Client: The target is a thioesterase domain-containing protein.

Target sequence: MSVTQQDLITYIESHPMSKLLELKVEEITEDRVVVKFPFKELISIPGDMVHGGISMYVLDTVCWSVARLVSDTQVLTLELKFSFLEPLKGKEFRVIGKILKKGKRTIFAEGEIYNDKGKLCVKALGTFMKVN

Starting minibinder: MKELIESIKATIAMEGVPVDDFKFAVLLIFFNVSNEAFEKNRDKFDALEDVVVDYFLIIGERGADEKDDEEFRKNARKAMRELLKDVEKEYANN

Consultant: Every structure and binding outcome here is computed, not measured.

Client: The first trial changes the binder's L to Y at position 27, V to L at position 33 and R to G at position 42. What happens?

Consultant: Predicted affinity falls sharply, leaving no reliable bound structure. In the parent, meaning the best design so far, loop residue V33 and helix 3's R42 hydrogen-bond to target K101 and K102, respectively. Glycine lacks arginine's reach, but any of the replacements could be responsible.

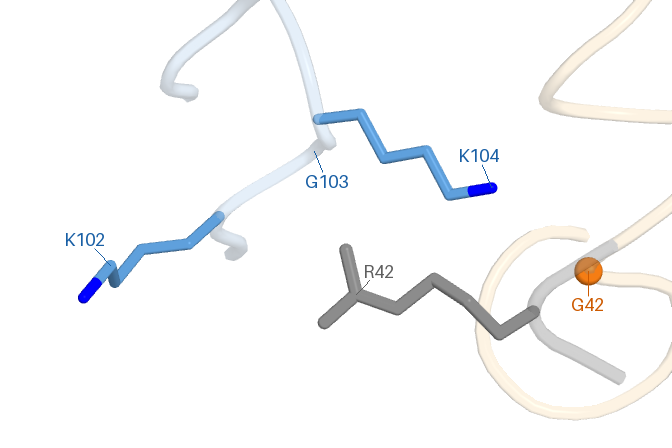
R to G at position 42 near target K102, with the old side chain gray, the new one orange and target residues blue. Each close-up shows one of several predicted models, with close polar atoms joined by dashes; a bond that most other predictions lack is treated as absent in the text.

Client: What about F to Y at position 31, N to L at position 35 and L to A at position 57?

Consultant: Predicted affinity is about unchanged, so the parent stays. On helix 2, Y31 keeps the packing against target L100, F108 and L125 and adds hydrogen bonds to K101 and T127. Binder A57 loses contact with target M129, so the effects may cancel.

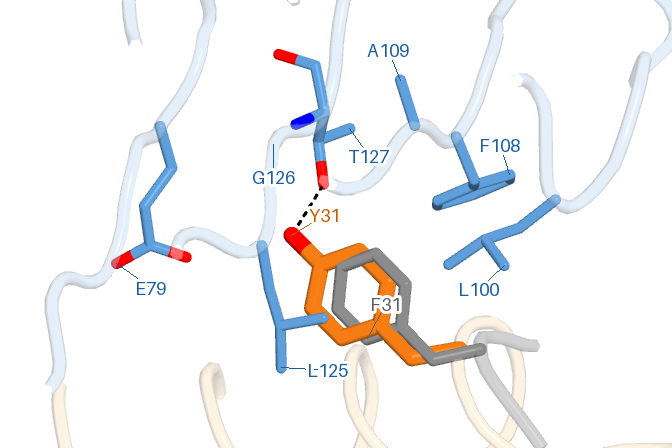
F to Y at position 31 among target L100, F108, L125 and T127.

Client: And E to S at position 49 alone?

Consultant: That is a predicted loss. From helix 3, E49 hydrogen-bonds to the target backbone at K104, R105 and T106. Serine reaches only T106, suggesting that a carboxylate suits this stretch better than a short hydroxyl.

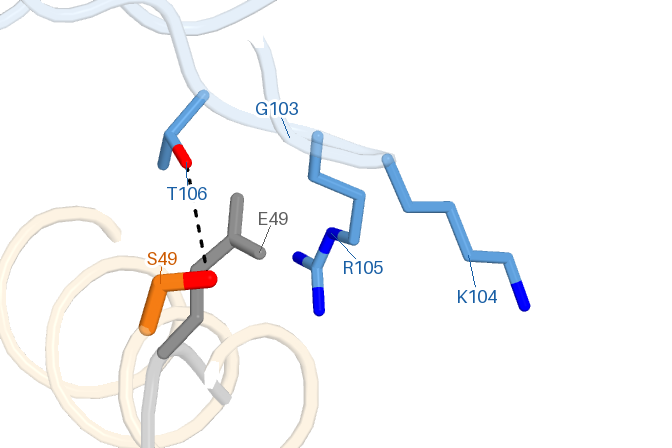
E to S at position 49 beside target K104, R105 and T106.

Client: How does F to L at position 38 fare?

Consultant: It is a poorer predicted binder. The helix 3 phenylalanine lies against target K101 and K102, while leucine retains only K101. The broader ring probably covers the lysines' hydrocarbon stems better.

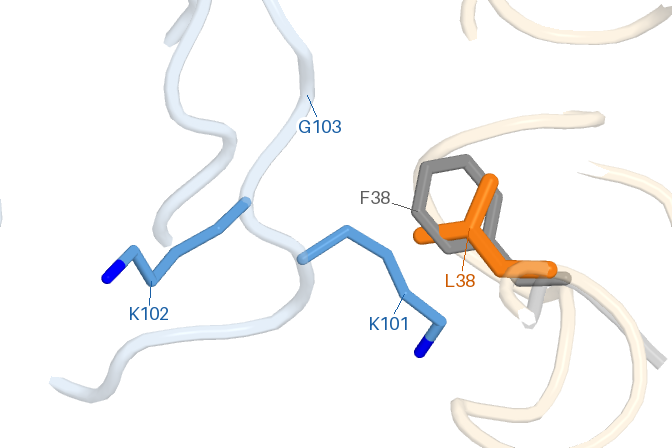
F to L at position 38 beside target K101 and K102.

Client: What does E to D at position 49 do?

Consultant: Predicted affinity rises, and this becomes the parent. Aspartate still hydrogen-bonds to target K104, R105 and T106, while binder D50 and V53 gain packing on target K104 and M129, respectively. The shorter carboxylate may let helix 3 sit closer.

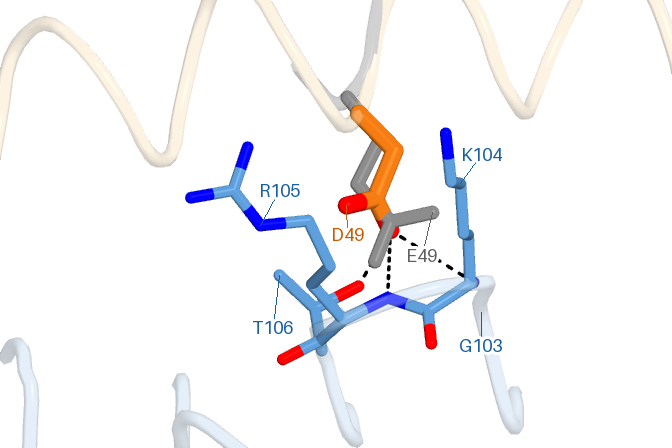
E to D at position 49 beside target K104, R105 and T106.

Client: How about F to W at position 30, D to L at position 49 and V to W at position 53?

Consultant: A large predicted loss follows, with no dependable placement. Leucine cannot make D49's side-chain hydrogen bonds, and the tryptophans may crowd target F108, R105 and M129, where the smaller residues fit.

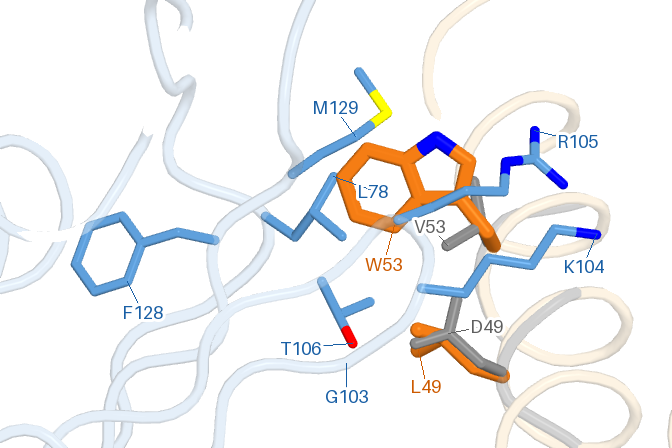
D to L at position 49 and V to W at position 53, overlaid on the parent's pose near target R105 and M129.

Client: Take F to I at position 31, D to T at position 49, D to S at position 50 and F to L at position 56.

Consultant: This is a much poorer predicted binder, and its docking is uncertain. It gives up the acids facing target K104 and R105, plus the rings against target F108 and L78. Their separate costs are unknown.

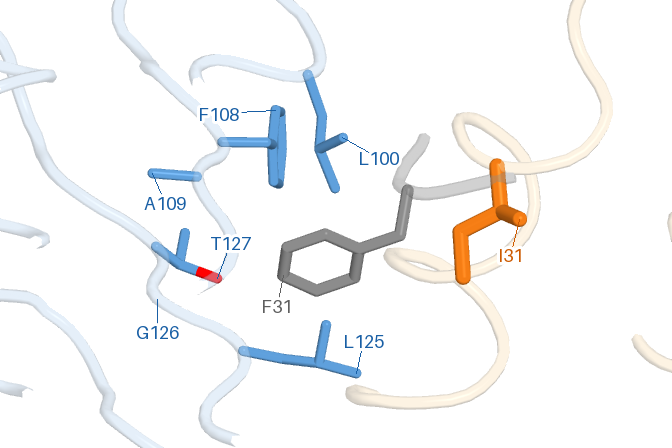
F to I at position 31, overlaid on the parent's pose near target L100, F108 and L125.

Client: What comes of S to Q at position 7, K to L at position 23, N to Q at position 35 and Y to E at position 91?

Consultant: A predicted gain, and all four carry forward. Binder positions 7 and 91 make no lasting target contact, 35 only grazes the target, and L23 gives up a salt bridge to target E79. Binder F30 gains a backbone hydrogen bond to target K101, but the contacts offer no clear explanation.

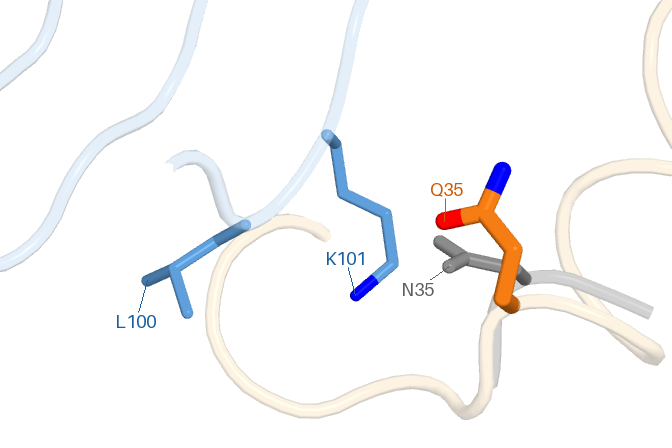
N to Q at position 35 near target L100 and K101.

Client: And F to Y at position 30, F to K at position 31 and D to N at position 54?

Consultant: Predicted affinity falls steeply. Binder K31 forms a salt bridge with target E79 but brings charge against hydrophobic L100, F108 and L125. Binder N54 trades the salt bridge to target R105 for a hydrogen bond. Either could be costly.

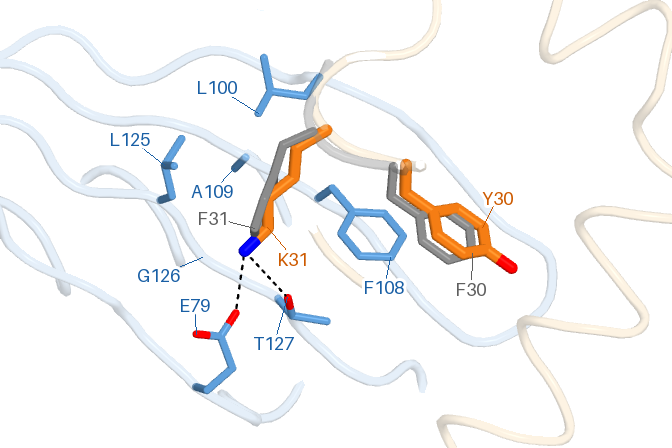
F to Y at position 30 and F to K at position 31 near target E79 and F108.

Client: What about V to Q at position 33, D to Q at position 46 and D to H at position 49?

Consultant: The predicted loss is large, and no convincing complex emerges. Both parent aspartates touch target K104, so removing their charge plausibly weakens the match to this basic loop.

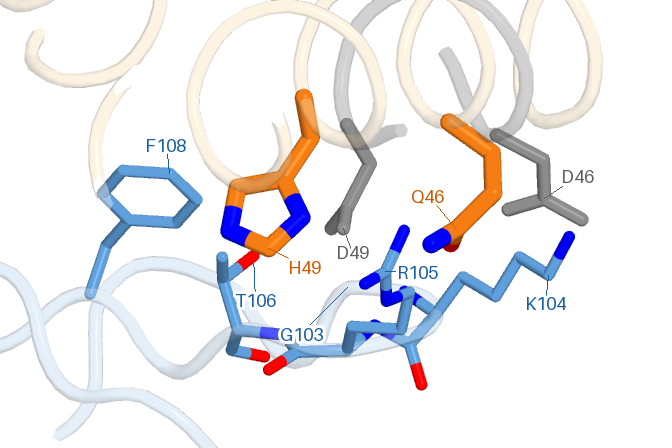
D to Q at position 46 and D to H at position 49, overlaid on the parent's pose near target K104.

Client: Consider L to E at position 27, F to H at position 31 and V to A at position 87.

Consultant: It is a better predicted binder and the new parent. Where L27 only brushes the target from helix 2, E27 rests against target F108 and hydrogen-bonds to T127, perhaps outweighing repulsion from nearby E79. Binder H31 keeps a ring on the hydrophobic patch, and A87 makes no stable contact. No replacement earns the credit alone.

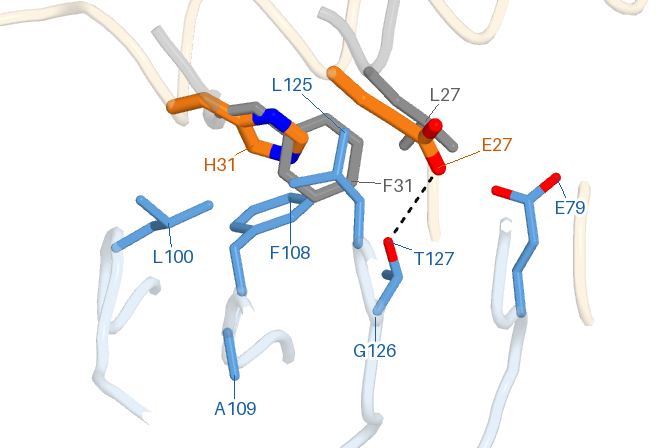
L to E at position 27 and F to H at position 31 near target E79, F108 and T127.

Client: What happens with V to E at position 53?

Consultant: Predicted affinity falls a long way. Both side chains touch target R105 and M129, so the contacts alone don't explain it. Partly burying a charge beside methionine may cost more than the nearby arginine repays.

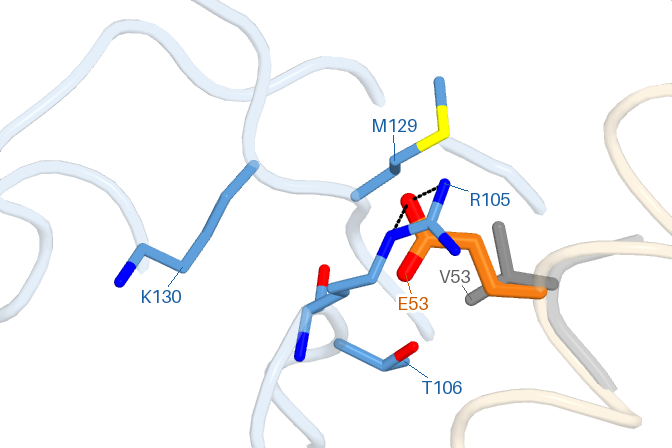
V to E at position 53 beside target R105 and M129.

Client: And E to L at position 27, H to F at position 31 and V to P at position 33?

Consultant: That gives a large predicted loss. Binder L27 loses the hydrogen bond to target T127, while P33 keeps valine's contacts with target K101. Proline might strain the binder's loop, but its effect cannot be separated from the reversions.

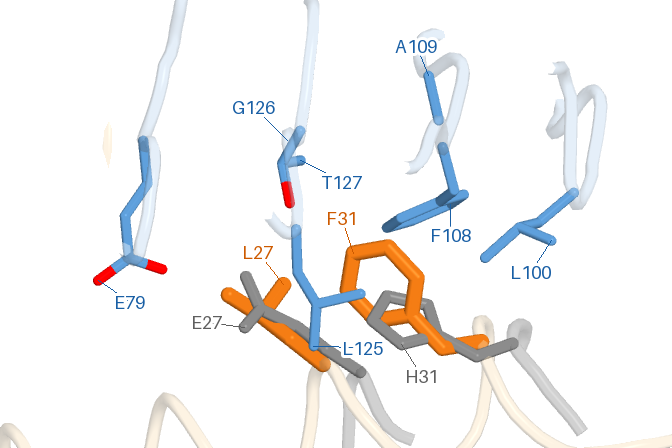
E to L at position 27 and H to F at position 31 near target F108 and T127.

Client: How about F to Q at position 24, E to T at position 27, D to W at position 46 and D to P at position 49?

Consultant: It is a far poorer predicted binder, without a trustworthy pose. The ring against target K81 and L125 disappears, and proline removes the carboxylate at 49 while possibly distorting helix 3.

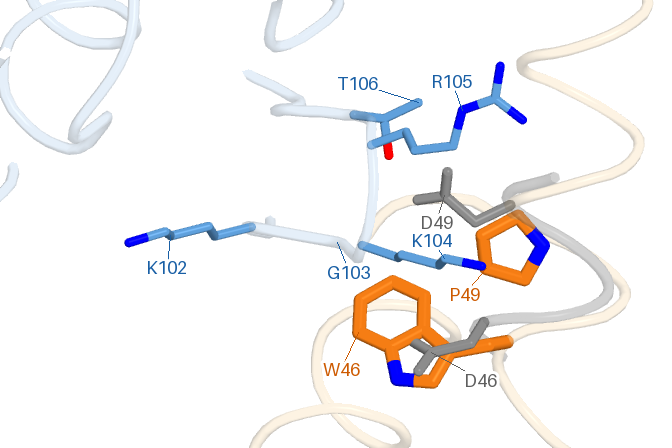
D to W at position 46 and D to P at position 49, overlaid on the parent's pose near target K104.

Client: Take K to S at position 2, V to F at position 33, D to A at position 49 and V to T at position 53.

Consultant: Predicted affinity falls heavily, and the binding mode is unresolved. Alanine cannot reproduce D49's hydrogen bonds, and threonine adds polarity where valine meets target M129. Both may contribute.

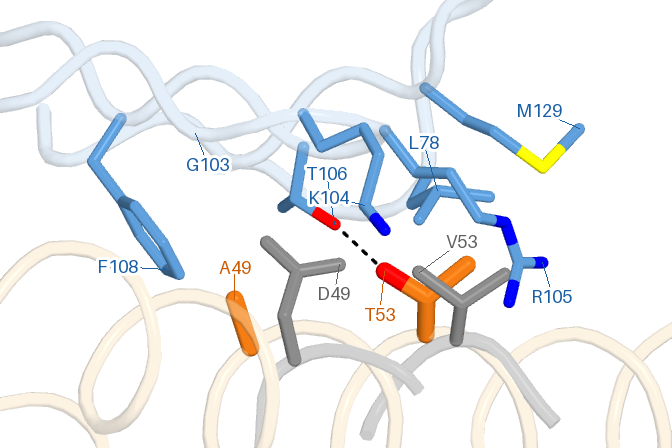
D to A at position 49 and V to T at position 53 near target R105 and M129.

Client: What of L to K at position 23, D to E at position 49 and D to N at position 69?

Consultant: The result is a large predicted loss. Binder K23 regains its salt bridge to target E79, and E49 keeps the backbone hydrogen bonds. However, binder E27 loses its bond to target T127, and binder F38 leaves target K102. The longer acid may shift the binder.

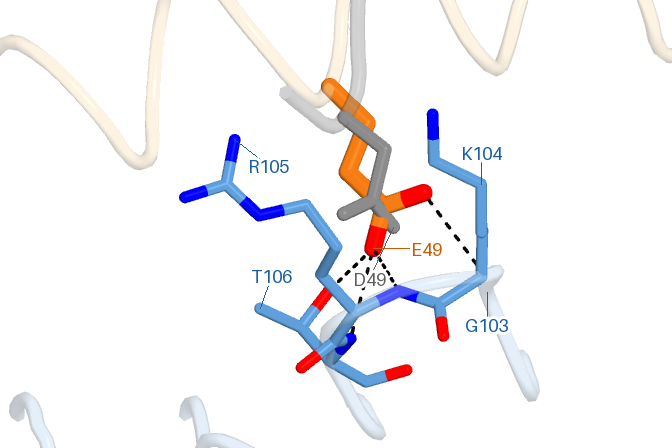
D to E at position 49 beside target G103 through T106.

Client: And F to L at position 24, D to E at position 49, D to E at position 54 and F to Y at position 56?

Consultant: Predicted affinity falls sharply. Binder E54 keeps the salt bridge to target R105, and binder Y56 adds a hydrogen bond to target E79. Yet binder L24 loses target L125, and binder F38 and R42 lose their hold on target K102, again suggesting a shifted fit.

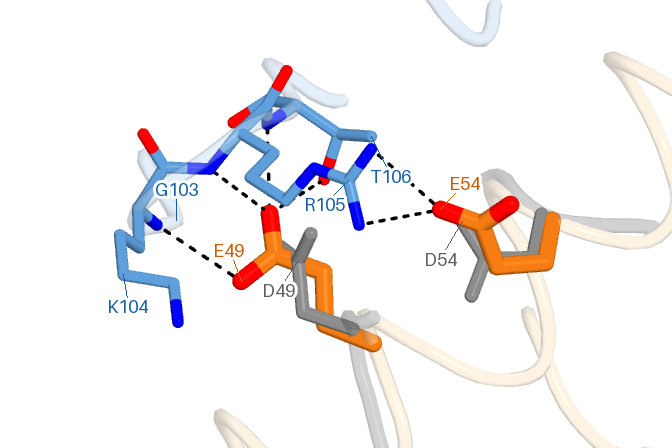
D to E at positions 49 and 54 near target K104 and R105.

Client: What about D to G at position 46, D to F at position 49, F to L at position 56 and L to M at position 57?

Consultant: This is a much poorer predicted binder, with no credible docking. Phenylalanine offers bulk where D49 hydrogen-bonds to the target loop, and glycine may loosen helix 3 beside target K104.

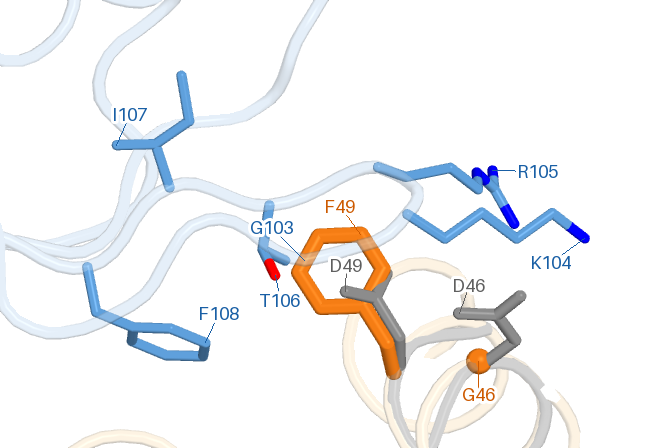
D to G at position 46 and D to F at position 49, overlaid on the parent's pose near target K104 and R105.

Client: Which design comes out best?

Consultant: The one carrying Q7, L23, E27, H31, Q35, D49, A87 and E91. It is a far better predicted binder than the start, with a confidently modelled interface.

Its sequence: MKELIEQIKATIAMEGVPVDDFLFAVELIFHNVSQEAFEKNRDKFDALDDVVVDYFLIIGERGADEKDDEEFRKNARKAMRELLKDAEKEEANN

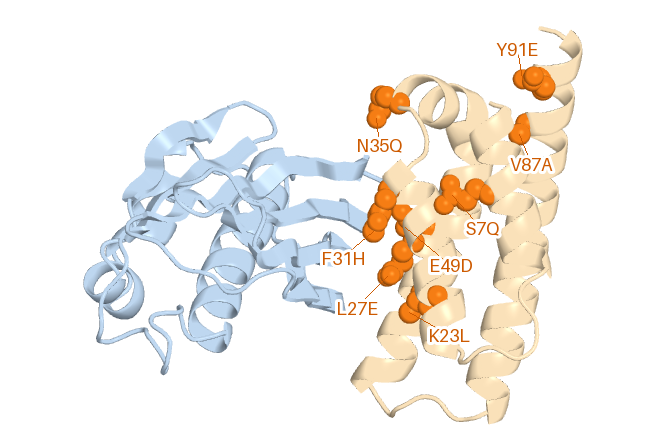
The final complex, with the target pale blue, the binder pale orange and side chains differing from the start as orange spheres.

Client: So what does this target want from a binder?

Consultant: The predictions favor a short carboxylate at binder position 49, hydrogen-bonded to the backbone of target K104, R105 and T106. In single replacements, aspartate beats glutamate, which beats serine. Binder D46, D50 and D54 complement that basic loop, though none is tested alone.

They also favor a small hydrophobic residue at 53 against target M129, and an aromatic ring at 38 across target K101 and K102. On helix 2, H31 covers target L100, F108 and L125 while binder E27 reaches target T127, a pairing supported only by combined replacements.

Avoid glutamate at 53, leucine at 38 and, less certainly, lysine at 31. Every trial that replaces D49 is a large predicted loss, although each includes other replacements. An added salt bridge or hydrogen bond is no guarantee of a predicted gain when contacts elsewhere slip.